# Building a Binder for Ribosome-Binding Factor A, One Variant at a Time

Target, bacterial ribosome-binding factor A (possibly one domain of it): MKSFPRADRIGSSIQRGVSEILRKGLGDPRLDMATITGVKVSRDLGVAYVYYVIPGDTAGRAAAAAGFKSAEGFIKRSLAGMLKMKYMPDIRFRYDESFAYGQSIDTVLRELQTEKDDVPDSGRPPEDD
Starting binder, a 69-residue minibinder: SDEEDLRDFHLVQLFLIALFYYIRQRGIRLTEDEVRRYFRRFLRRNGIRYSPEVQRDFDKFIRFLEARQ

This is the structural model for those sequences.
């Protein structure tokens, strides 16, 4: 008929679990600013695509991808303990390209622009080291 | 609660990342004080306390911005 409620519930649980692991920290500076934006679980529950964003350029994105690959086993083991599932879907990390293209950014920043009506150009230069 | 803390963590991180891309896209230069004012405004709008954890997230972000200049 419609959506797959079990896959949606598993996806939400995985998103929460990975986000908590990141909030507590992995000790990997490549992942310090990484944030999960969504999880999509396949119909057969065999694969979970974990979407993330980071602030940064191409090099920073490559570093984050390497960091997630390095942490994959730990994350999967931690999730298995947290979710108490009989089996754990394969976890695949993907950069959220839709966030970088600005539609998600525009939604968030629309709220900021009402706050910025006061003084968007303060005239204050950026701080240098 | 743990649920509220995680929600707050998500909102804070998404706001800071969005602010990073907004600044970069527009070529805007903001002082730390200006960034902090926008951040505190965002926290108020979303009912997020300026807790020690939130302060640490902000400080990480500021250090990240400074390293990229």
């Amino acid at each position: 008929m419609k959506s797959f409620p079990r896959a949606d519930r598993i996806g939400s649980s995985i998103q929460r679990g990975v986000s908590e692991i990141l909030r507590k920290g992995l000790g990997d500076p490549r992942l310090d600013m990484a944030t999960i934006t969504g999880v999509k679980v396949s119909r057969d529950l065999g694969v979970a695509y974990v979407y993330y964003v980071i602030p940064g350029d191409t090099a920073g994105r490559a570093a984050a991808a390497a960091g997630f690959k390095s942490a994959e086993g730990f994350i999967k083991r931690s999730l298995a303990g947290m979710l108490k599932m009989k089996y754990m879907p394969d976890i695949r990390f993907r950069y959220d390209e839709s966030f970088a293209y600005g539609q998600s950014i525009d939604t968030v920043l629309r709220e900021l622009q009402t706050e910025k009506d006061d003084v968007p150009d303060s005239g204050r230069p950026p701080e240098d080291d | 609660s743990d649920e509220e803390d995680l929600r707050d963590f998500h909102l804070v991180q998404l706001f800071l990342i969005a602010l990073f891309y907004y600044i970069r896209q527009r070529g805007i230069r903001l002082t730390e004080d200006e960034v902090r004012r926008y951040f505190r405004r965002f926290l108020r709008r979303n009912g997020i306390r300026y807790s020690p954890e939130v302060q640490r997230d902000f400080d990480k972000f500021i250090r990240f911005l400074e390293a990229r200049q």

The target helps bacteria mature their small ribosomal subunit. The binder was a bundle of three helices, and helix 1 lay across the middle of the site. There it met a target loop at Ile54, Pro55 and Gly56, the nearby Phe99, and a strand at Thr35. On one side ran a target helix from Ile105 to Glu115, greasy in places and acidic at Glu111 and Glu115. On the other lay a helix carrying Arg16 and Arg23.

Every structure here was modelled, and every ranking was a prediction computed from those models, not a laboratory measurement. Each variant was compared with the baseline, the best design so far.

## 1. Phe20→Leu

Phe20, in helix 1, lay against the target's Pro55 and Gly56. The mutation to leucine kept the position greasy but removed the ring. This variant ranked lower, so the starting design remained the baseline. The model gave no trustworthy placement for Leu20, so its contacts could not be read. Leucine's smaller, non-aromatic side chain may have covered the loop less well.

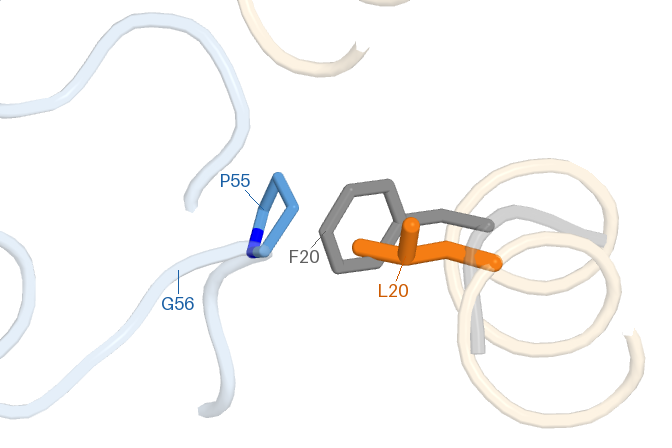
Close-up of Phe20→Leu beside the target's Pro55 and Gly56, with the old side chain gray, the new one orange and the target's residues blue. Each close-up shows one of several predicted models, with close polar atoms joined by dashes; the text counts only contacts that most of the models share.

## 2. Asp5→Arg, Tyr38→Ile and Arg41→Val

Asp5, in helix 1, came only marginally near the target's Arg23. In helix 2, Tyr38 lay on Lys116, and Arg41 formed a salt bridge with Glu115. With all three mutated, the variant ranked higher and became the baseline. The binder shifted on the target. Ile38 now met Leu109, while Val41 touched Val108, Glu111 and Leu112. Arg5 sat near Arg23, a like charge that was unlikely to help. The new greasy contacts may have outweighed the lost salt bridge, but the three mutations were never separated.

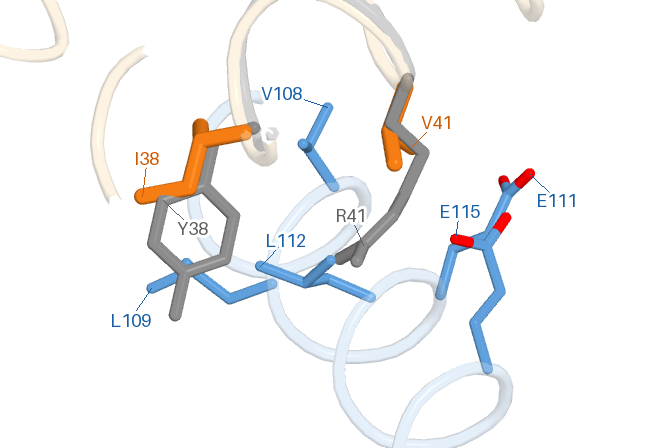
Close-up of Arg41→Val and Tyr38→Ile, the old binder laid onto the new pose, with the target's Val108, Leu109, Glu111, Leu112 and Glu115.

## 3. Tyr21→His, Tyr22→Trp and Arg37→Tyr

In helix 1, the Tyr21 side chain hydrogen-bonded to the backbone of the target's Ile54 and Gly56, and also to Arg61 and Tyr95. Its neighbor Tyr22 lay on Tyr101, Ile105 and Leu109 and hydrogen-bonded to Asp106. Arg37, in helix 2, rested on Leu112. The triple variant ranked far lower, and the baseline stood. His21 kept contact with Pro55 and Tyr101 but none of the hydrogen bonds. Trp22 still met Ile105 and Leu109 but lost Asp106, and Tyr37 made only slight contact. The missing hydrogen bonds are a likely part of the cost, though no single mutation can be blamed.

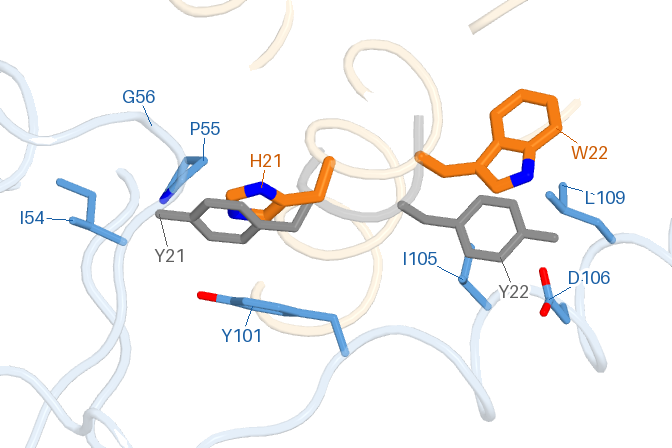
Close-up of Tyr21→His and Tyr22→Trp, with the target's Ile54, Pro55, Gly56, Tyr101, Ile105, Asp106 and Leu109.

## 4. Phe20→Leu and Phe61→Tyr

Phe20 still covered Pro55 and Gly56. Phe61, in helix 3, touched the target's Met33. Mutated together, they gave a variant that ranked far lower, and the baseline was kept. Neither new side chain had a reliable modelled position. Losing the ring at position 20 may again have hurt, but the share due to Tyr61 is unknown.

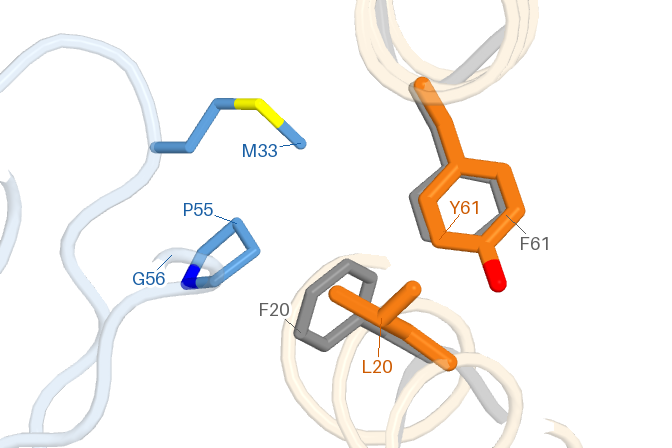
Close-up of Phe20→Leu and Phe61→Tyr, with the target's Met33, Pro55 and Gly56.

## 5. Phe20→Trp

The same Phe20, on Pro55 and Gly56, was now exchanged for a larger aromatic residue. The variant ranked level with the baseline, which was not replaced. Trp20 met the same two target residues, and elsewhere the binder's Glu53 came to rest on Arg23. Keeping an aromatic ring on the loop probably explains why little changed.

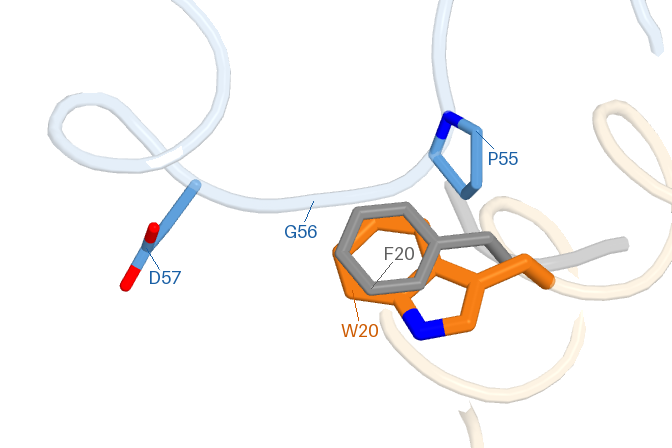
Close-up of Phe20→Trp, with the target's Pro55, Gly56 and Asp57.

## 6. Gln13→Val

Gln13, in helix 1, lay on the target's Thr35. Valine is greasy and cannot hydrogen-bond through its side chain. This variant ranked far lower, leaving the baseline in place. Yet Val13 still touched Thr35 and added Met33, so the contacts do not explain the size of the drop. A preference for a polar side chain here is one possible reading.

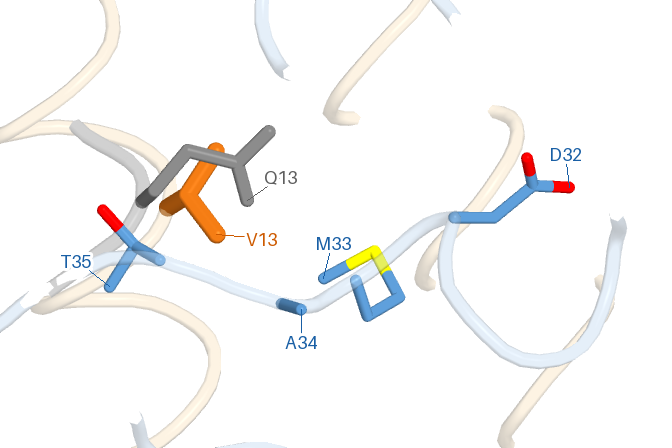
Close-up of Gln13→Val, with the target's Asp32, Met33, Ala34 and Thr35.

## 7. Ala18→Tyr and Phe61→Ile

Ala18, in the middle of helix 1, sat against the target's Phe99, Tyr101 and Ile105. Phe61 touched Met33 from helix 3. The double variant ranked far lower and was not carried forward. The model placed neither new side chain dependably. Tyrosine is much larger than alanine and may not have fitted so close to the target, but the pair cannot be untangled.

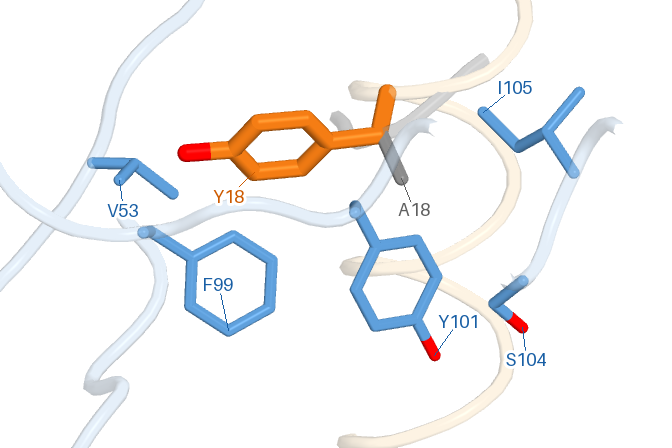
Close-up of Ala18→Tyr, with the target's Val53, Phe99, Tyr101, Ser104 and Ile105.

## 8. Ala18→Ser and Gln25→Glu

Ala18 still faced Phe99, Tyr101 and Ile105. Gln25, near the end of helix 1, lay on the target's Tyr101 and hydrogen-bonded to it. This variant ranked higher and became the new baseline. Ser18 kept Tyr101 and Ile105 but not Phe99, and Glu25 kept its hydrogen bond. The contacts do not account for the gain. At most, they suggest that another small side chain was acceptable at position 18.

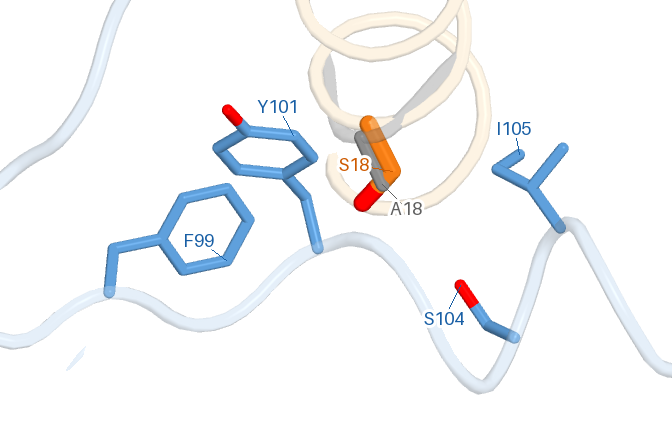
Close-up of Ala18→Ser, with the target's Phe99, Tyr101, Ser104 and Ile105.

## 9. Phe15→Val and Arg26→Met

Phe15, in helix 1, pressed on the target's Ile105 and Val108, while Arg26 had no lasting contact. With both mutated, the variant ranked far lower, and the baseline held. No dependable arrangement emerged for either new residue. Valine offers less greasy surface than phenylalanine, a plausible cause, although Met26 may have contributed.

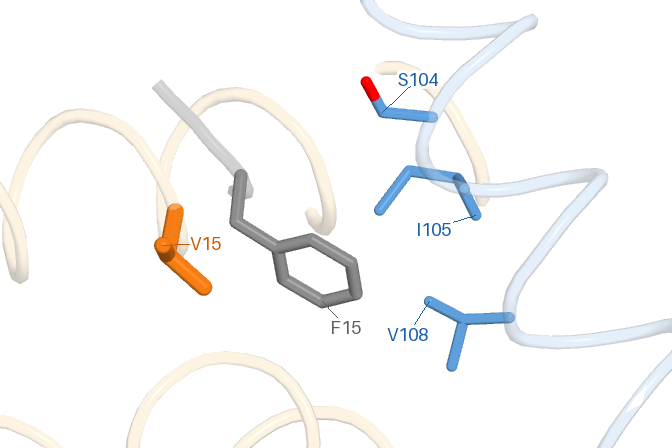
Close-up of Phe15→Val, with the target's Ser104, Ile105 and Val108.

## 10. Phe20→Trp

This mutation returned on a baseline that now carried Ser18 and Glu25. Phe20 was still on Pro55 and Gly56. This time the variant ranked higher, and Trp20 entered the baseline. It touched the same two residues. Elsewhere, Glu3 formed a salt bridge with the target's Arg16, and Tyr21 reached Phe99. Tryptophan's larger aromatic surface may have helped, but the earlier level result suggests that its benefit depended on the rest of the design.

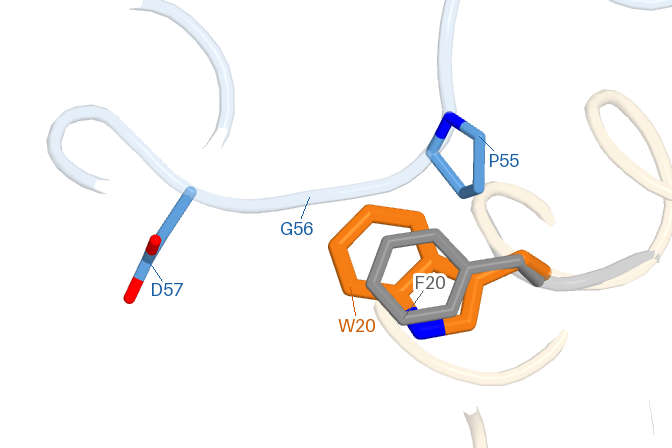
Close-up of Phe20→Trp, with the target's Pro55, Gly56 and Asp57.

## 11. Phe42→Val

Phe42, in helix 2, made only fleeting contact with the target's Val108. The variant with the smaller valine ranked far lower, so the baseline did not change. Val42 actually gained a firmer contact with Val108, while Arg26 lost a hydrogen bond to Tyr101 and Tyr21 moved off Phe99. Phe42 may have mattered more for filling space within the binder than for touching the target.

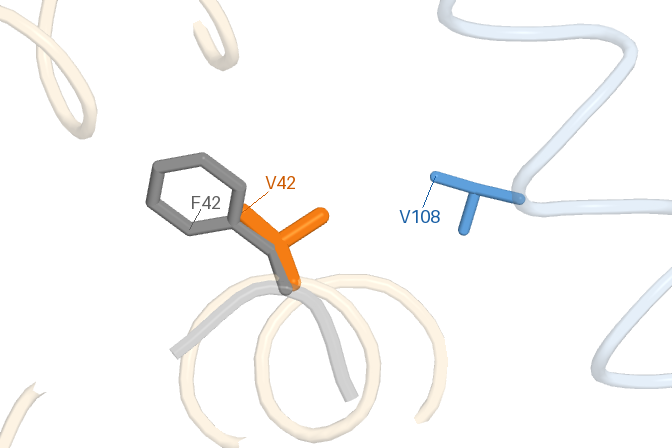
Close-up of Phe42→Val, with the target's Val108.

## 12. Val41→Met

Val41, introduced in helix 2 earlier, lay on Val108, Glu111 and Leu112. Methionine is also greasy, but longer. The variant ranked lower, and valine stayed. Met41 kept all three contacts and added Glu115, so more contact did not mean a better prediction. Elsewhere, Leu6 lost Arg23 and Arg45 lost its packing on Glu111. The longer side chain may have suited the site less well.

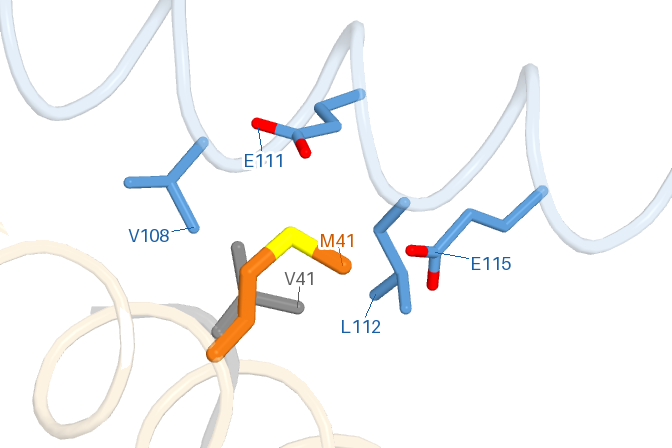
Close-up of Val41→Met, with the target's Val108, Glu111, Leu112 and Glu115.

## 13. Phe9→Tyr, Ile28→Leu and Arg37→Glu

Phe9, in helix 1, covered the target's Leu22 and Arg23. Ile28, in the loop after that helix, had no steady contact, and Arg37 lay on Leu112. The triple variant ranked lower, and the baseline was retained. Tyr9 kept Arg23 but lost Leu22, perhaps because its ring is more polar. Glu37 stayed on Leu112 and gained a salt bridge with Lys116, while Glu3 lost its own with Arg16. The individual effects remain unknown.

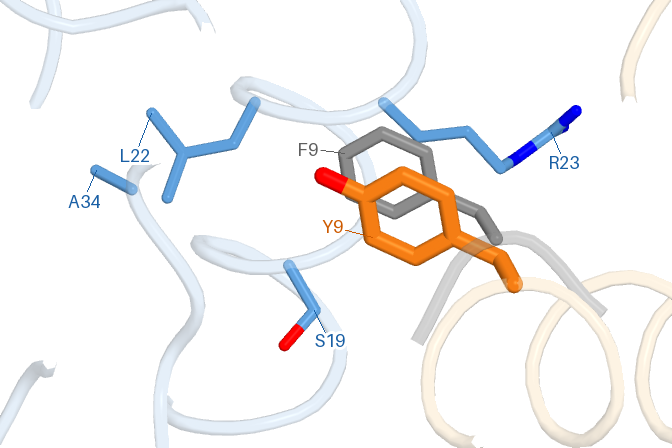
Close-up of Phe9→Tyr, with the target's Ser19, Leu22, Arg23 and Ala34.

## 14. Glu3→Tyr and Trp20→Lys

Glu3, at the start of helix 1, paired with the target's Arg16, and Trp20 covered Pro55 and Gly56. Both were mutated, and the variant ranked far lower; the baseline survived. The new side chains had no credible modelled positions. The changes removed a negative charge near Arg16 and an aromatic ring from the loop, and either loss could have contributed.

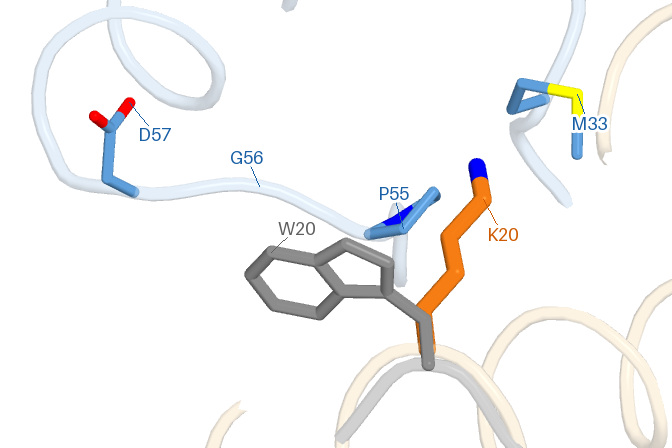
Close-up of Trp20→Lys, the variant laid onto the earlier design's pose, with the target's Met33, Pro55, Gly56 and Asp57.

## 15. Arg37→Glu and Asp59→Glu

Arg37 again lay on Leu112. Asp59, in helix 3, had no steady target contact, and its mutation preserved the negative charge. This variant ranked higher and became the baseline. Glu37 remained on Leu112, Glu59 touched nothing consistently, and Tyr21 exchanged Phe99 for Ile54. These contacts offer no clear reason for the improvement.

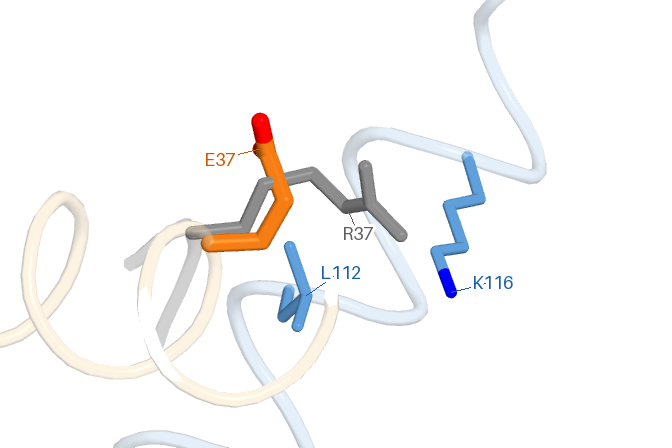
Close-up of Arg37→Glu, with the target's Leu112 and Lys116.

## 16. Tyr21→Phe, Ile23→Met and Phe42→Tyr

Tyr21 held its hydrogen bonds to the backbone of Ile54 and Gly56 and to Tyr95. Ile23, also in helix 1, had no steady contact, and Phe42 only grazed Val108. The triple variant ranked lower and was set aside. Phe21, lacking a hydroxyl group, lost those hydrogen bonds and rested on Phe99 instead. That loss probably contributed, though the other two mutations cloud the picture.

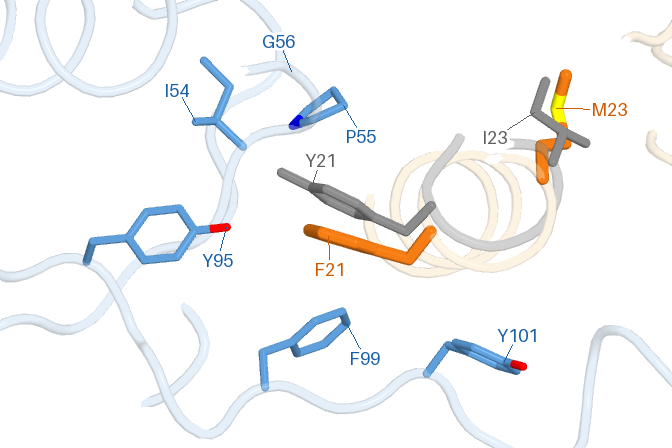
Close-up of Tyr21→Phe and Ile23→Met, with the target's Ile54, Pro55, Gly56, Tyr95, Phe99 and Tyr101.

## 17. Gln13→Lys and Phe64→Asp

By now, the Gln13 side chain hydrogen-bonded to the backbone of the target's Asp32 and Ala34. Phe64, in helix 3, covered Met33, Pro55 and Gly56. The double variant ranked lower, leaving the baseline unchanged. Lys13 kept the bond to Asp32 but not the one to Ala34, and Asp64 hardly met Met33. A charged aspartate seems a poor replacement for a greasy ring there, but Lys13 may share the blame.

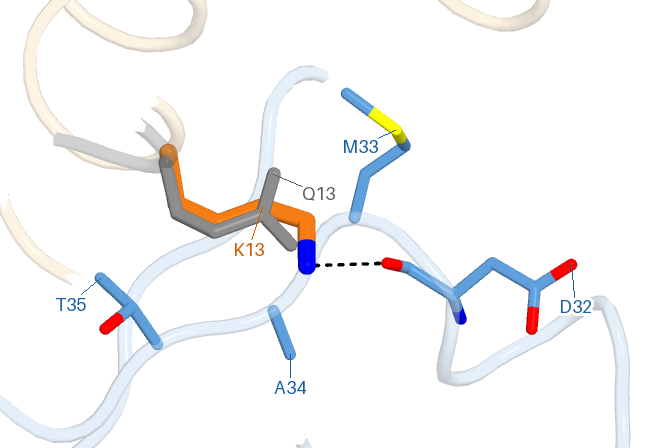
Close-up of Gln13→Lys, with the target's Asp32, Met33, Ala34 and Thr35.

## 18. Glu3→Ser and Phe64→Leu

Glu3 now made only a weak approach to Arg16, while Phe64 still covered Met33, Pro55 and Gly56. This variant, too, ranked lower, and the baseline stood. Ser3 had no steady contact, and Leu64 kept only Pro55. The smaller, non-aromatic leucine probably covered less of the target, although the loss of charge at position 3 was not tested separately.

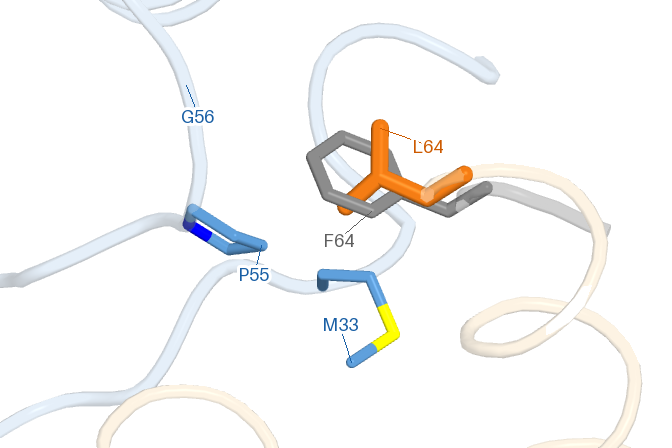
Close-up of Phe64→Leu, with the target's Met33, Pro55 and Gly56.

## The best design

The best design was the variant from trial 15, predicted to rank far higher than the starting binder. It carried Arg5, Ser18, Trp20, Glu25, Glu37, Ile38, Val41 and Glu59.

Best binder: SDEERLRDFHLVQLFLISLWYYIRERGIRLTEDEVREIFRVFLRRNGIRYSPEVQRDFEKFIRFLEARQ

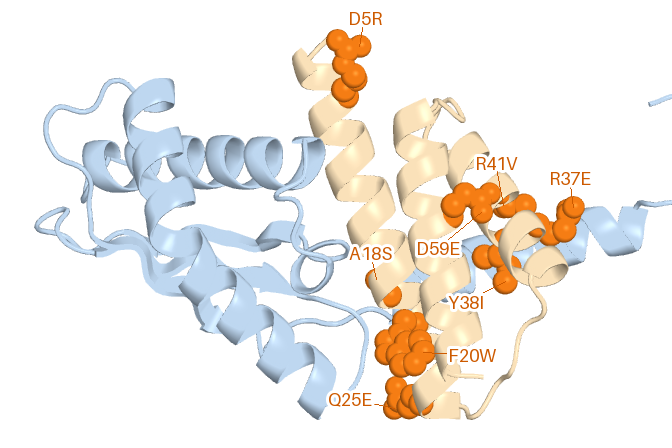
The whole final complex, target pale blue and binder pale orange, with the side chains that differ from the start as orange spheres.

## What this target wants from a binder

The predictions favor a broad aromatic residue at position 20, over Pro55 and Gly56. Leucine ranked lower there on its own, while tryptophan ranked level once and higher once. Tyrosine suits position 21, where it can both pack and hydrogen-bond; histidine and phenylalanine appeared only in lower-ranked groups. Phenylalanines at 9, 15 and 64 also look worth keeping, though their replacements were always tested in company.

Position 18 seems to need a small residue, and position 13 a glutamine: valine there ranked far lower alone, and lysine lower within a pair. Along the target's Val108 to Leu112 stretch, valine at 41 was preferred to methionine, with isoleucine at 38 as its untested partner. Phe42 deserves protection despite its slight target contact.

Charge should complement the target's: acidic side chains near Arg16 and Arg23, basic ones near Glu111 and Glu115. The final model shows such pairs, but the trials did not isolate their value. Glu37 appeared in both a lower-ranked and a higher-ranked group, so its own effect is unsettled. What the predictions advise against is shrinking the aromatic residues, placing charge over the Pro55 loop, or judging a mutation by its number of contacts alone.